# Nanobody design against a CHY-type domain-containing protein

The target was a bacterial CHY-type domain-containing protein.

Target sequence: MTSQINGLLVDDQSRCQHYHSPLDIVALKCFECQKYYACYQCHDILEKHSFRAYPCQLKQDKVLICGVCRHEMTIEEYQDVEACPNCHSAFNPACSKHYDIYFEK

Starting nanobody (VHH), numbered sequentially along the chain: QVQLQESGGGLVQAGGSLRLSCAASGSLSSLNAMGWYRQAPGKEREFVAGITSFDGTVYADSVKGRFTISRDNAKNTVYLQMNSLKPEDTAVYYCAVILPDKRSYRLHDEDDYDYWGQGTQVTVSS

This is the structural model for those sequences.
Amino acid sequence: MTSQINGLLVDDQSRCQHYHSPLDIVALKCFECQKYYACYQCHDILEKHSFRAYPCQLKQDKVLICGVCRHEMTIEEYQDVEACPNCHSAFNPACSKHYDIYFEK
Amino acid sequence: QVQLQESGGGLVQAGGSLRLSCAASGSLSSLNAMGWYRQAPGKEREFVAGITSFDGTVYADSVKGRFTISRDNAKNTVYLQMNSLKPEDTAVYYCAVILPDKRSYRLHDEDDYDYWGQGTQVTVSS
């Protein structure tokens, strides 16, 4: 079964109204609702609660999903790569600027 | 500037249906989102349903499965189809919109809505 990506999506590969370059293909899990969103802004538009950063201490949890192939990753797996390890689609390197929104140390 | 006019309210027996309309003086295709709120006497205004410019829909838990929000850009109108109505649904229903100049907004935060209609009364008798 394929995990659902939520958001104000512009395609089926996790690009949304806020981030839709060719490399914007990663969705992230909110710690509170445990759902994948294309970005924190999409989450906050649609949900009653604010996006909750995922604790880095939960090293076995899948927290990111590739929008192209639906391969899921832990935080450490995602931070070690520049492209999806399953389908090789490149990730946006500028996403590291938002790590403090998505991950809690 | 956007002006909103609700219609379609009225008196209905429990289990019945109503369809609310919200006509806008302007293009709906340029809005970030539209929402319906309601206020019962003595209660705070509460979120009912919202629809985004990408047709994402969100519903309050109390109306899920009974209410459907939709829009028709050709008529500059948003709709709320209300089925299986209960006396607890009795309220004034307000339409509201979020303009496209907001980059960050929340459908559940009434302070993020830029324009509001005057409201239409819905009364559900037992």
């Amino acid at each position: 079964m394929t995990s659902q990506i939520n958001g104000l999506l512009v395609d089926d590969q996790s690009r949304c109204q806020h981030y839709h370059s060719p490399l914007d293909i990663v969705a992230l899990k909110c710690f509170e609702c445990q759902k994948y969103y294309a970005c924190y802004q999409c989450h906050d538009i649609l949900e009653k609660h604010s996006f909750r950063a995922y604790p880095c201490q939960l090293k076995q949890d899948k927290v990111l999903i590739c929008g192209v192939c639906r391969h899921e990753m832990t935080i450490e797996e995602y931070q070690d790569v520049e492209a999806c390890p399953n389908c090789h689609s490149a990730f946006n390197p500028a996403c590291s600027k938002h790590y403090d929104i998505y991950f809690e140390k | 500037q956007v002006q909103l006019q609700e219609s379609g309210g009225g008196l209905v027996q429990a289990g019945g249906s109503l369809r609310l309309s919200c006509a806008a003086s302007g293009s709906l295709s340029s809005l970030n989102a539209m929402g319906w709120y309601r206020q019962a006497p003595g209660k705070e205004r509460e979120f009912v349903a919202g629809i985004t410019s990408f047709d994402g829909t969100v519903y309050a838990d109390s109306v899920k499965g009974r209410f459907t929000i939709s829009r028709d850009n050709a008529k500059n109108t948003v709709y709320l189809q209300m089925n299986s109505l209960k006396p607890e649904d009795t309220a004034v229903y307000y339409c509201a919109v979020i303009l496209p100049d907001k980059r960050s907004y929340r459908l559940h935060d009434e302070d993020d809505y830029d324009y509001w209609g005057q409201g239409t009364q819905v009364t559900v008798s037992s």

All structures and effects on binding described here were computed, not measured.

## 1. Y105->R

The change Y105->R in the nanobody's CDR3 lowered predicted affinity. The tyrosine had rested against the target's helical residue I45, whereas the arginine variant could not be placed reliably. A flexible, charged side chain was probably a poor substitute for a ring on this hydrophobic surface. The starting sequence remained the working design.

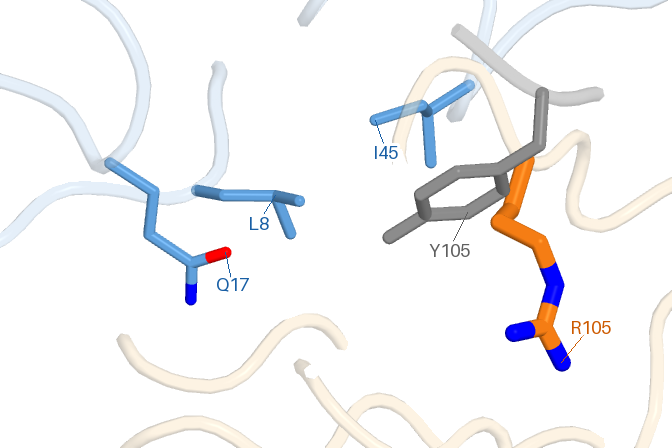
Y105->R near target L8, Q17 and I45, with the old side chain gray, the new one orange and target residues blue. Here and below, any dashes link polar atoms that lie close in one sampled model; the discussion ignores those that don't recur across predictions.

## 2. G56->T

With G56->T in CDR2, predicted binding was much stronger. Glycine had made no consistent contact, but threonine hydrogen-bonded to the backbone of target G7 and leaned on target L46. Its hydroxyl and methyl groups appeared to suit a spot where loop backbone lay beside a hydrophobic side chain. T56 entered the working design.

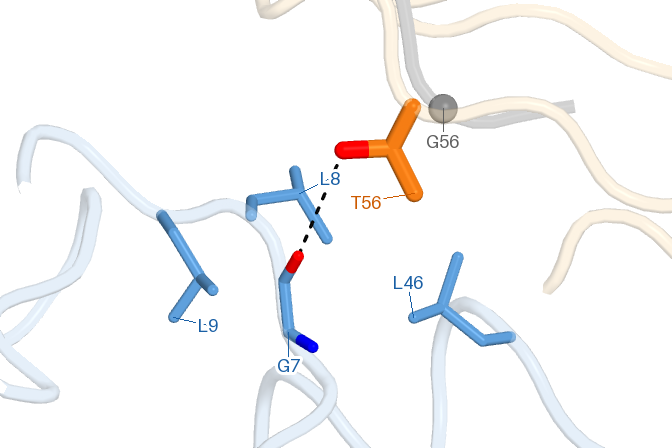
G56->T with target G7, L8, L9 and L46.

## 3. V58->A and D112->S

Pairing V58->A in CDR2 with D112->S in CDR3 made the modelled interface deteriorate sharply. V58 had covered target L46, while D112 had no regular partner on the target. The variant had no dependable binding mode. Lost hydrophobic contact was a plausible cause, although this step did not separate the changes. Neither was kept.

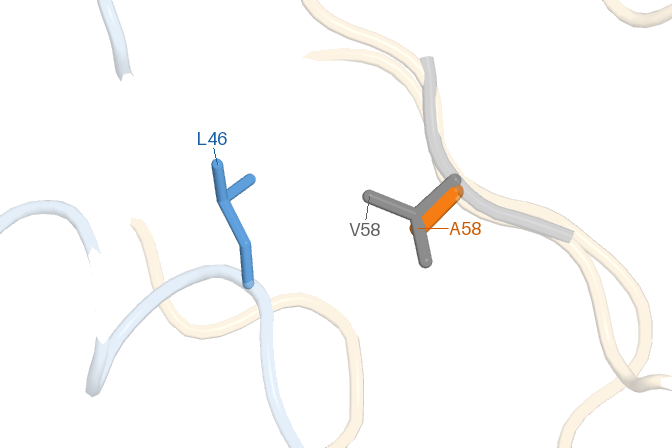
V58->A beside target L46, overlaid on the earlier design's pose.

## 4. F54->W, R103->H and R106->Q

The combination of F54->W in CDR2 with R103->H and R106->Q in CDR3 scored far below the working design. F54 had lain across target L8, V10 and Q17, R103 had grazed target Q41, and R106 had pressed against target D44. No convincing complex emerged. The larger ring may have crowded the target loop, or glutamine may have suited acidic D44 less well than arginine. The set was dropped.

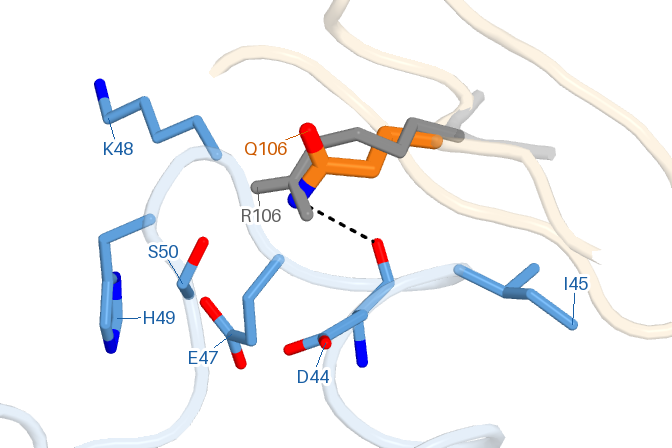
R106->Q with target D44, I45, E47, K48, H49 and S50.

## 5. V58->A and K102->R

Predicted affinity was much lower with V58->A in CDR2 and K102->R in CDR3. K102 had made no lasting target contact, and the variant's placement was uncertain. As in step 3, the side chain against target L46 had been shortened, making that the likelier cause. The working design stood.

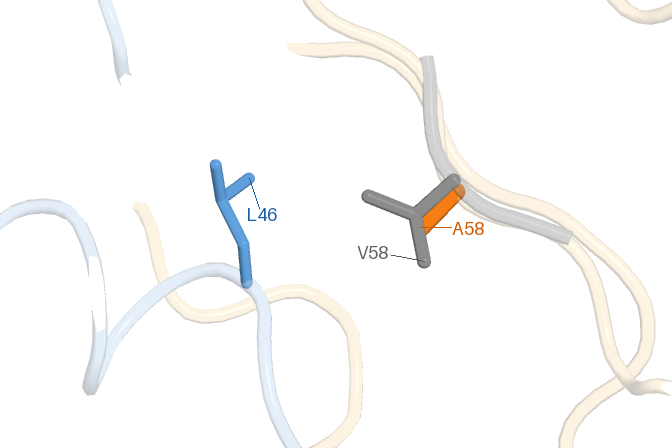
V58->A and target L46, with the variant superimposed on the earlier pose.

## 6. T52->V, F54->L and D55->G

The CDR2 changes T52->V, F54->L and D55->G left predicted binding about the same. Valine touched target L8 as threonine had, and leucine retained target L8 and Q17 but no longer reached V10. Binder position 55 had no steady contact before or after. Nearby, the binder's T56 lost its hydrogen bond to target G7. The set seemed tolerated, possibly through offsetting effects, but was not carried forward.

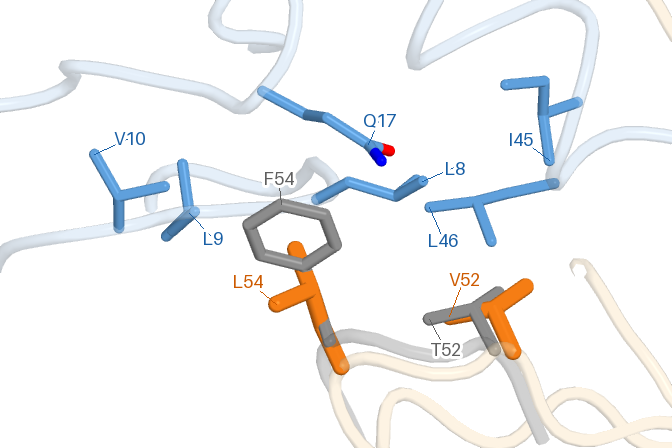
F54->L and T52->V among target residues including L8, V10 and Q17.

## 7. V58->A

On its own, V58->A in CDR2 was predicted to destabilize the complex severely. Valine had sat against target L46, and with alanine the nanobody had no well-defined position. This change alone was therefore enough to account for steps 3 and 5. In this sequence background, the interface apparently depended on valine's extra reach, and V58 stayed.

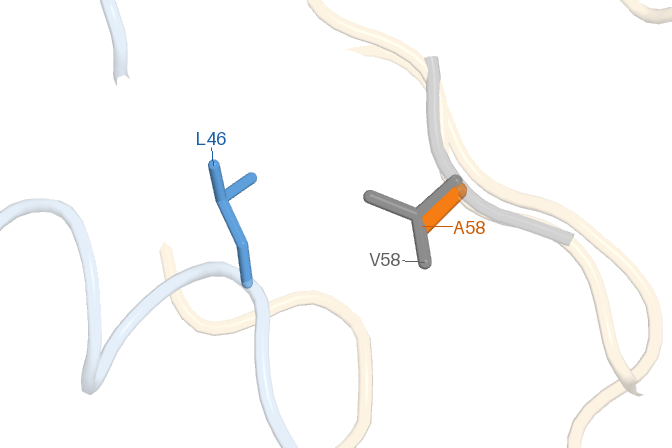
V58->A next to target L46, laid onto the earlier pose.

## 8. T52->K, F54->R and R103->D

Predicted binding was far weaker after T52->K and F54->R in CDR2 and R103->D in CDR3. T52 and F54 had both met target L8, with F54 extending to V10 and Q17, while R103 had only brushed target Q41. The new contacts could not be assigned with confidence. Two long, positive side chains probably matched the largely hydrophobic patch poorly, though the charge reversal may also have mattered. All three were discarded.

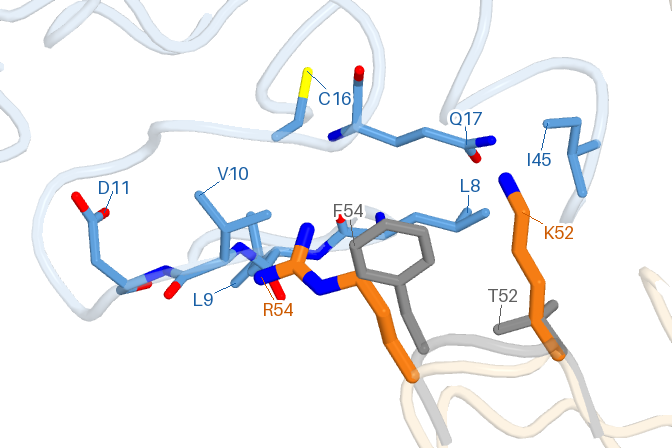
F54->R and T52->K overlaid on the earlier pose, near target L8, V10, D11 and Q17.

## 9. H108->F

H108->F in CDR3 scored far below the working design. Histidine had lain against target E47 and K48, and the phenylalanine variant yielded no trustworthy arrangement. Phenylalanine offered a ring without hydrogen-bonding nitrogens, which likely suited these charged neighbours less well. H108 was retained.

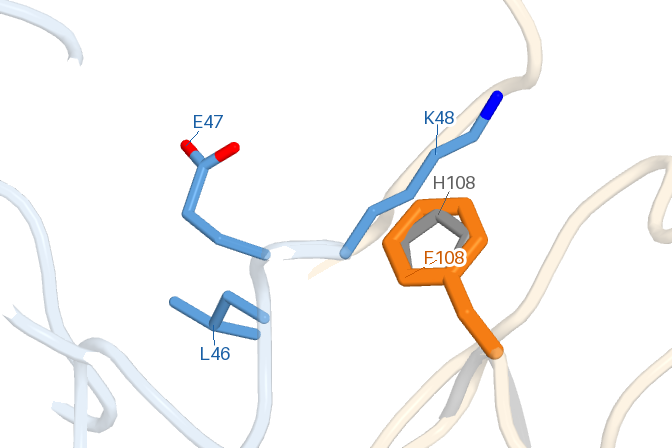
H108->F on the earlier design's pose, with target L46, E47 and K48.

## 10. L31->F, M34->V and F54->L

The modelled interface improved with L31->F and M34->V in CDR1 and F54->L in CDR2. Neither CDR1 position engaged the target consistently, before or after. L54 again kept target L8 and Q17 while giving up V10. These contacts did not explain the gain, which may have come from altered packing within the nanobody. All three changes joined the working design, with none individually credited.

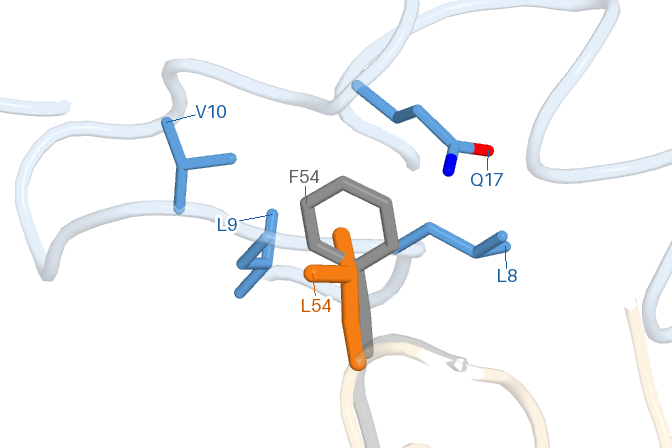
F54->L facing target L8, L9, V10 and Q17.

## 11. V58->Y

V58->Y in CDR2 gave much lower predicted affinity. Tyrosine preserved the contact with target L46 and added a hydrogen bond to target E47, while the binder's H108 gained one to the L46 backbone. The extra bonds left the loss unexplained, although a bulky ring may have been costly to accommodate here. The change was rejected.

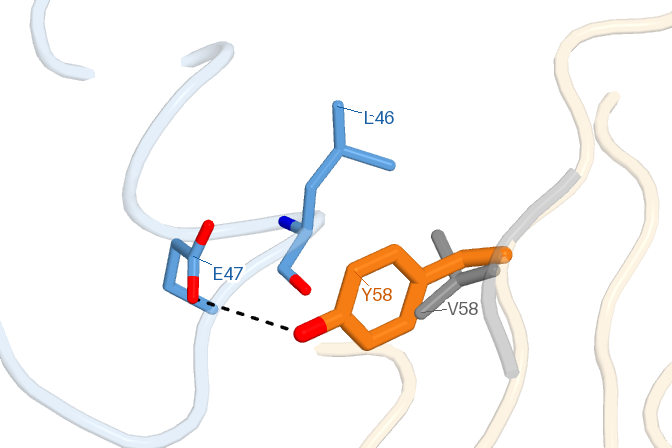
V58->Y beside target L46 and E47.

## 12. L54->F and L107->I

Together, L54->F in CDR2 and L107->I in CDR3 weakened predicted binding. Phenylalanine recovered the contact with target V10. Isoleucine kept the backbone hydrogen bond to target I45, but its side chain met L46 instead of I45. The binder's H108 gained a bond to the target's L46 backbone, and its R106 lost a salt bridge with target D44. The beta-branched isoleucine may have shifted CDR3 unfavourably, but its effect was not isolated. Neither change was adopted.

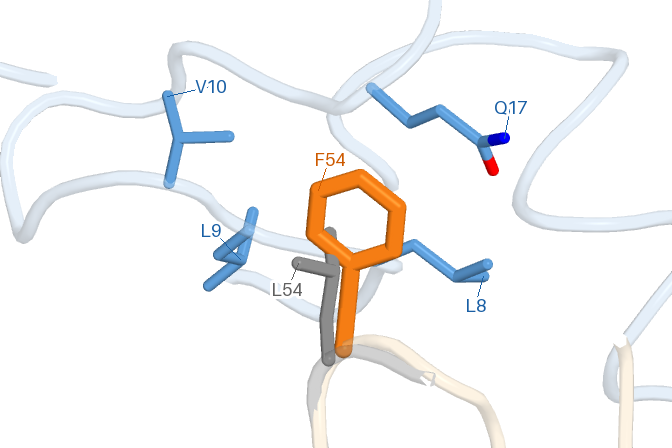
L54->F with target L8, L9, V10 and Q17.

## 13. K102->R

K102->R in CDR3 scored about level with the working design. Neither lysine nor arginine held a contact with the target, and the positive charge was conserved. This fitted the view that the change had been a bystander in step 5. K102 was left in place.

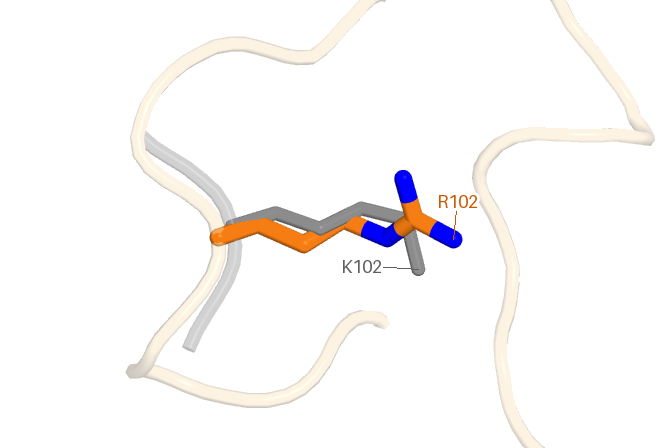
K102->R, with no target residue near enough to be drawn.

## 14. L107->P

The CDR3 change L107->P was predicted to destabilize the complex greatly. Leucine had held target I45 through both side-chain contact and a hydrogen bond between backbones, and the proline variant had no reliable fit. Proline lacks an amide hydrogen and restricts backbone shape, so it probably disrupted this pairing. L107 remained.

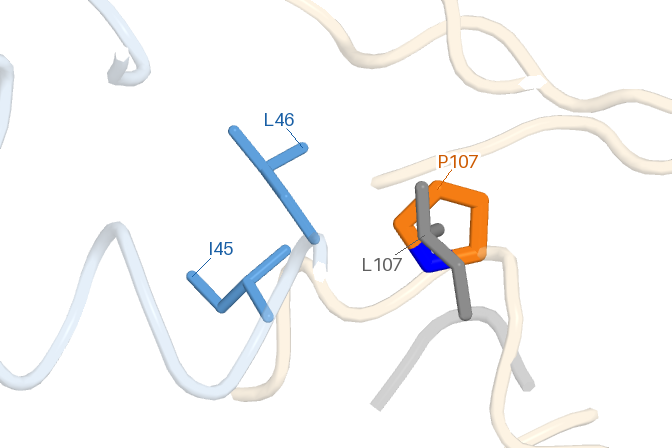
L107->P superimposed on the earlier pose, near target I45 and L46.

## 15. Y105->S, R106->Y and L107->D

The modelled interface deteriorated badly with Y105->S, R106->Y and L107->D in CDR3. Y105 and L107 had both covered target I45, while R106 had formed a salt bridge with target D44 and a hydrogen bond with target S50. How the variant would sit was unclear. It had lost hydrophobic cover for I45 and become more negative near D44, either of which could have contributed. It was set aside.

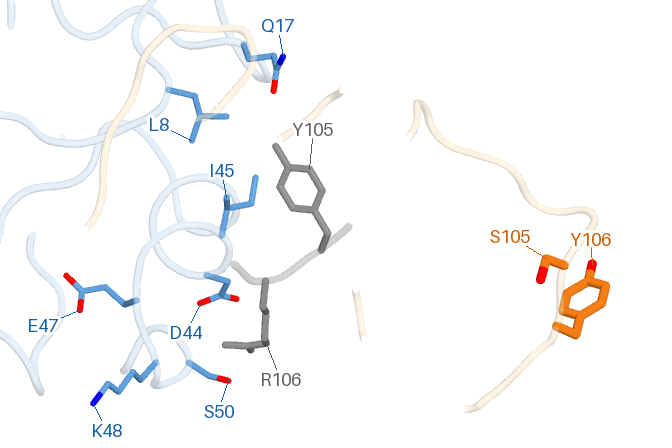
R106->Y and Y105->S laid onto the earlier pose, with target residues including D44, I45 and S50.

## 16. V58->A and D112->S

Predicted affinity was higher with V58->A in CDR2 and D112->S in CDR3. Alanine still touched target L46, and binder position 112 remained without a steady contact. Elsewhere, the binder's R106 gained hydrogen bonds to the backbone of target K48 and H49, and its H108 gained one to the backbone of target L46.

The same pair had scored very poorly in step 3, and the two backgrounds differed only by the changes of step 10. Those may have let the nanobody settle around the smaller alanine, although the share owed to S112 was unknown. Both changes were kept.

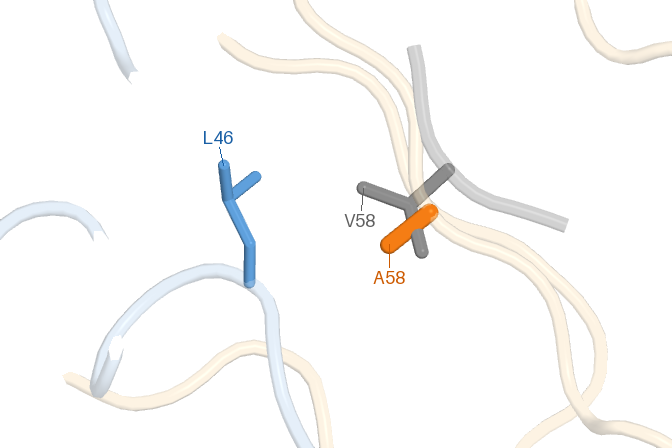
V58->A next to target L46.

## The final design

The design from step 16 was the best overall and scored far above the start. It carried L31->F, M34->V, F54->L, G56->T, V58->A and D112->S, and its interface was predicted with confidence.

Final sequence: QVQLQESGGGLVQAGGSLRLSCAASGSLSSFNAVGWYRQAPGKEREFVAGITSLDTTAYADSVKGRFTISRDNAKNTVYLQMNSLKPEDTAVYYCAVILPDKRSYRLHDEDSYDYWGQGTQVTVSS

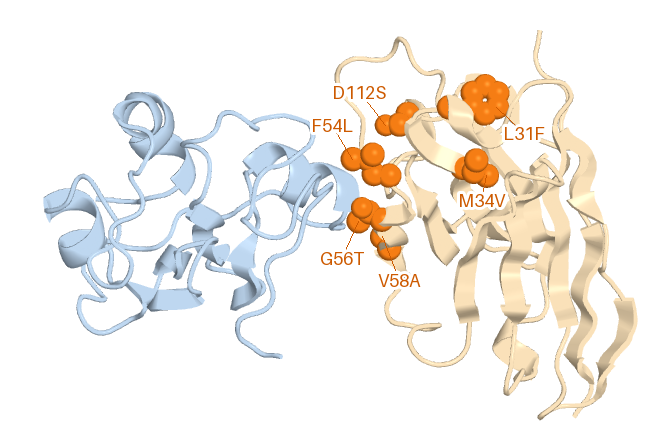
The whole final complex, with the target pale blue, the binder pale orange and the side chains that differ from the start as orange spheres.

## What the predictions favoured

The modelled interface rested on CDR2 and CDR3. In CDR2, the predictions favoured uncharged side chains at 52 and 54 against target L8, with a hydrophobic one at 54. The clearest single gain came from threonine at 56, which linked the target's G7 backbone and L46. Position 58 did best with a compact aliphatic side chain on target L46: valine at first, and alanine only alongside the step 10 changes and S112.

In CDR3, the predictions favoured tyrosine at 105 and leucine at 107 over target I45, with the backbone of 107 free to hydrogen-bond. The best designs also kept arginine at 106, between target D44 and the K48 to S50 loop, and a polar histidine at 108 beside target E47 and K48. R106 was never changed alone, so its importance was inferred.

The predictions argued against tyrosine at 58, arginine at 105, proline at 107 and phenylalanine at 108. Less directly, they disfavoured charged residues at 52, 54 and 107, where the binder met hydrophobic parts of the target.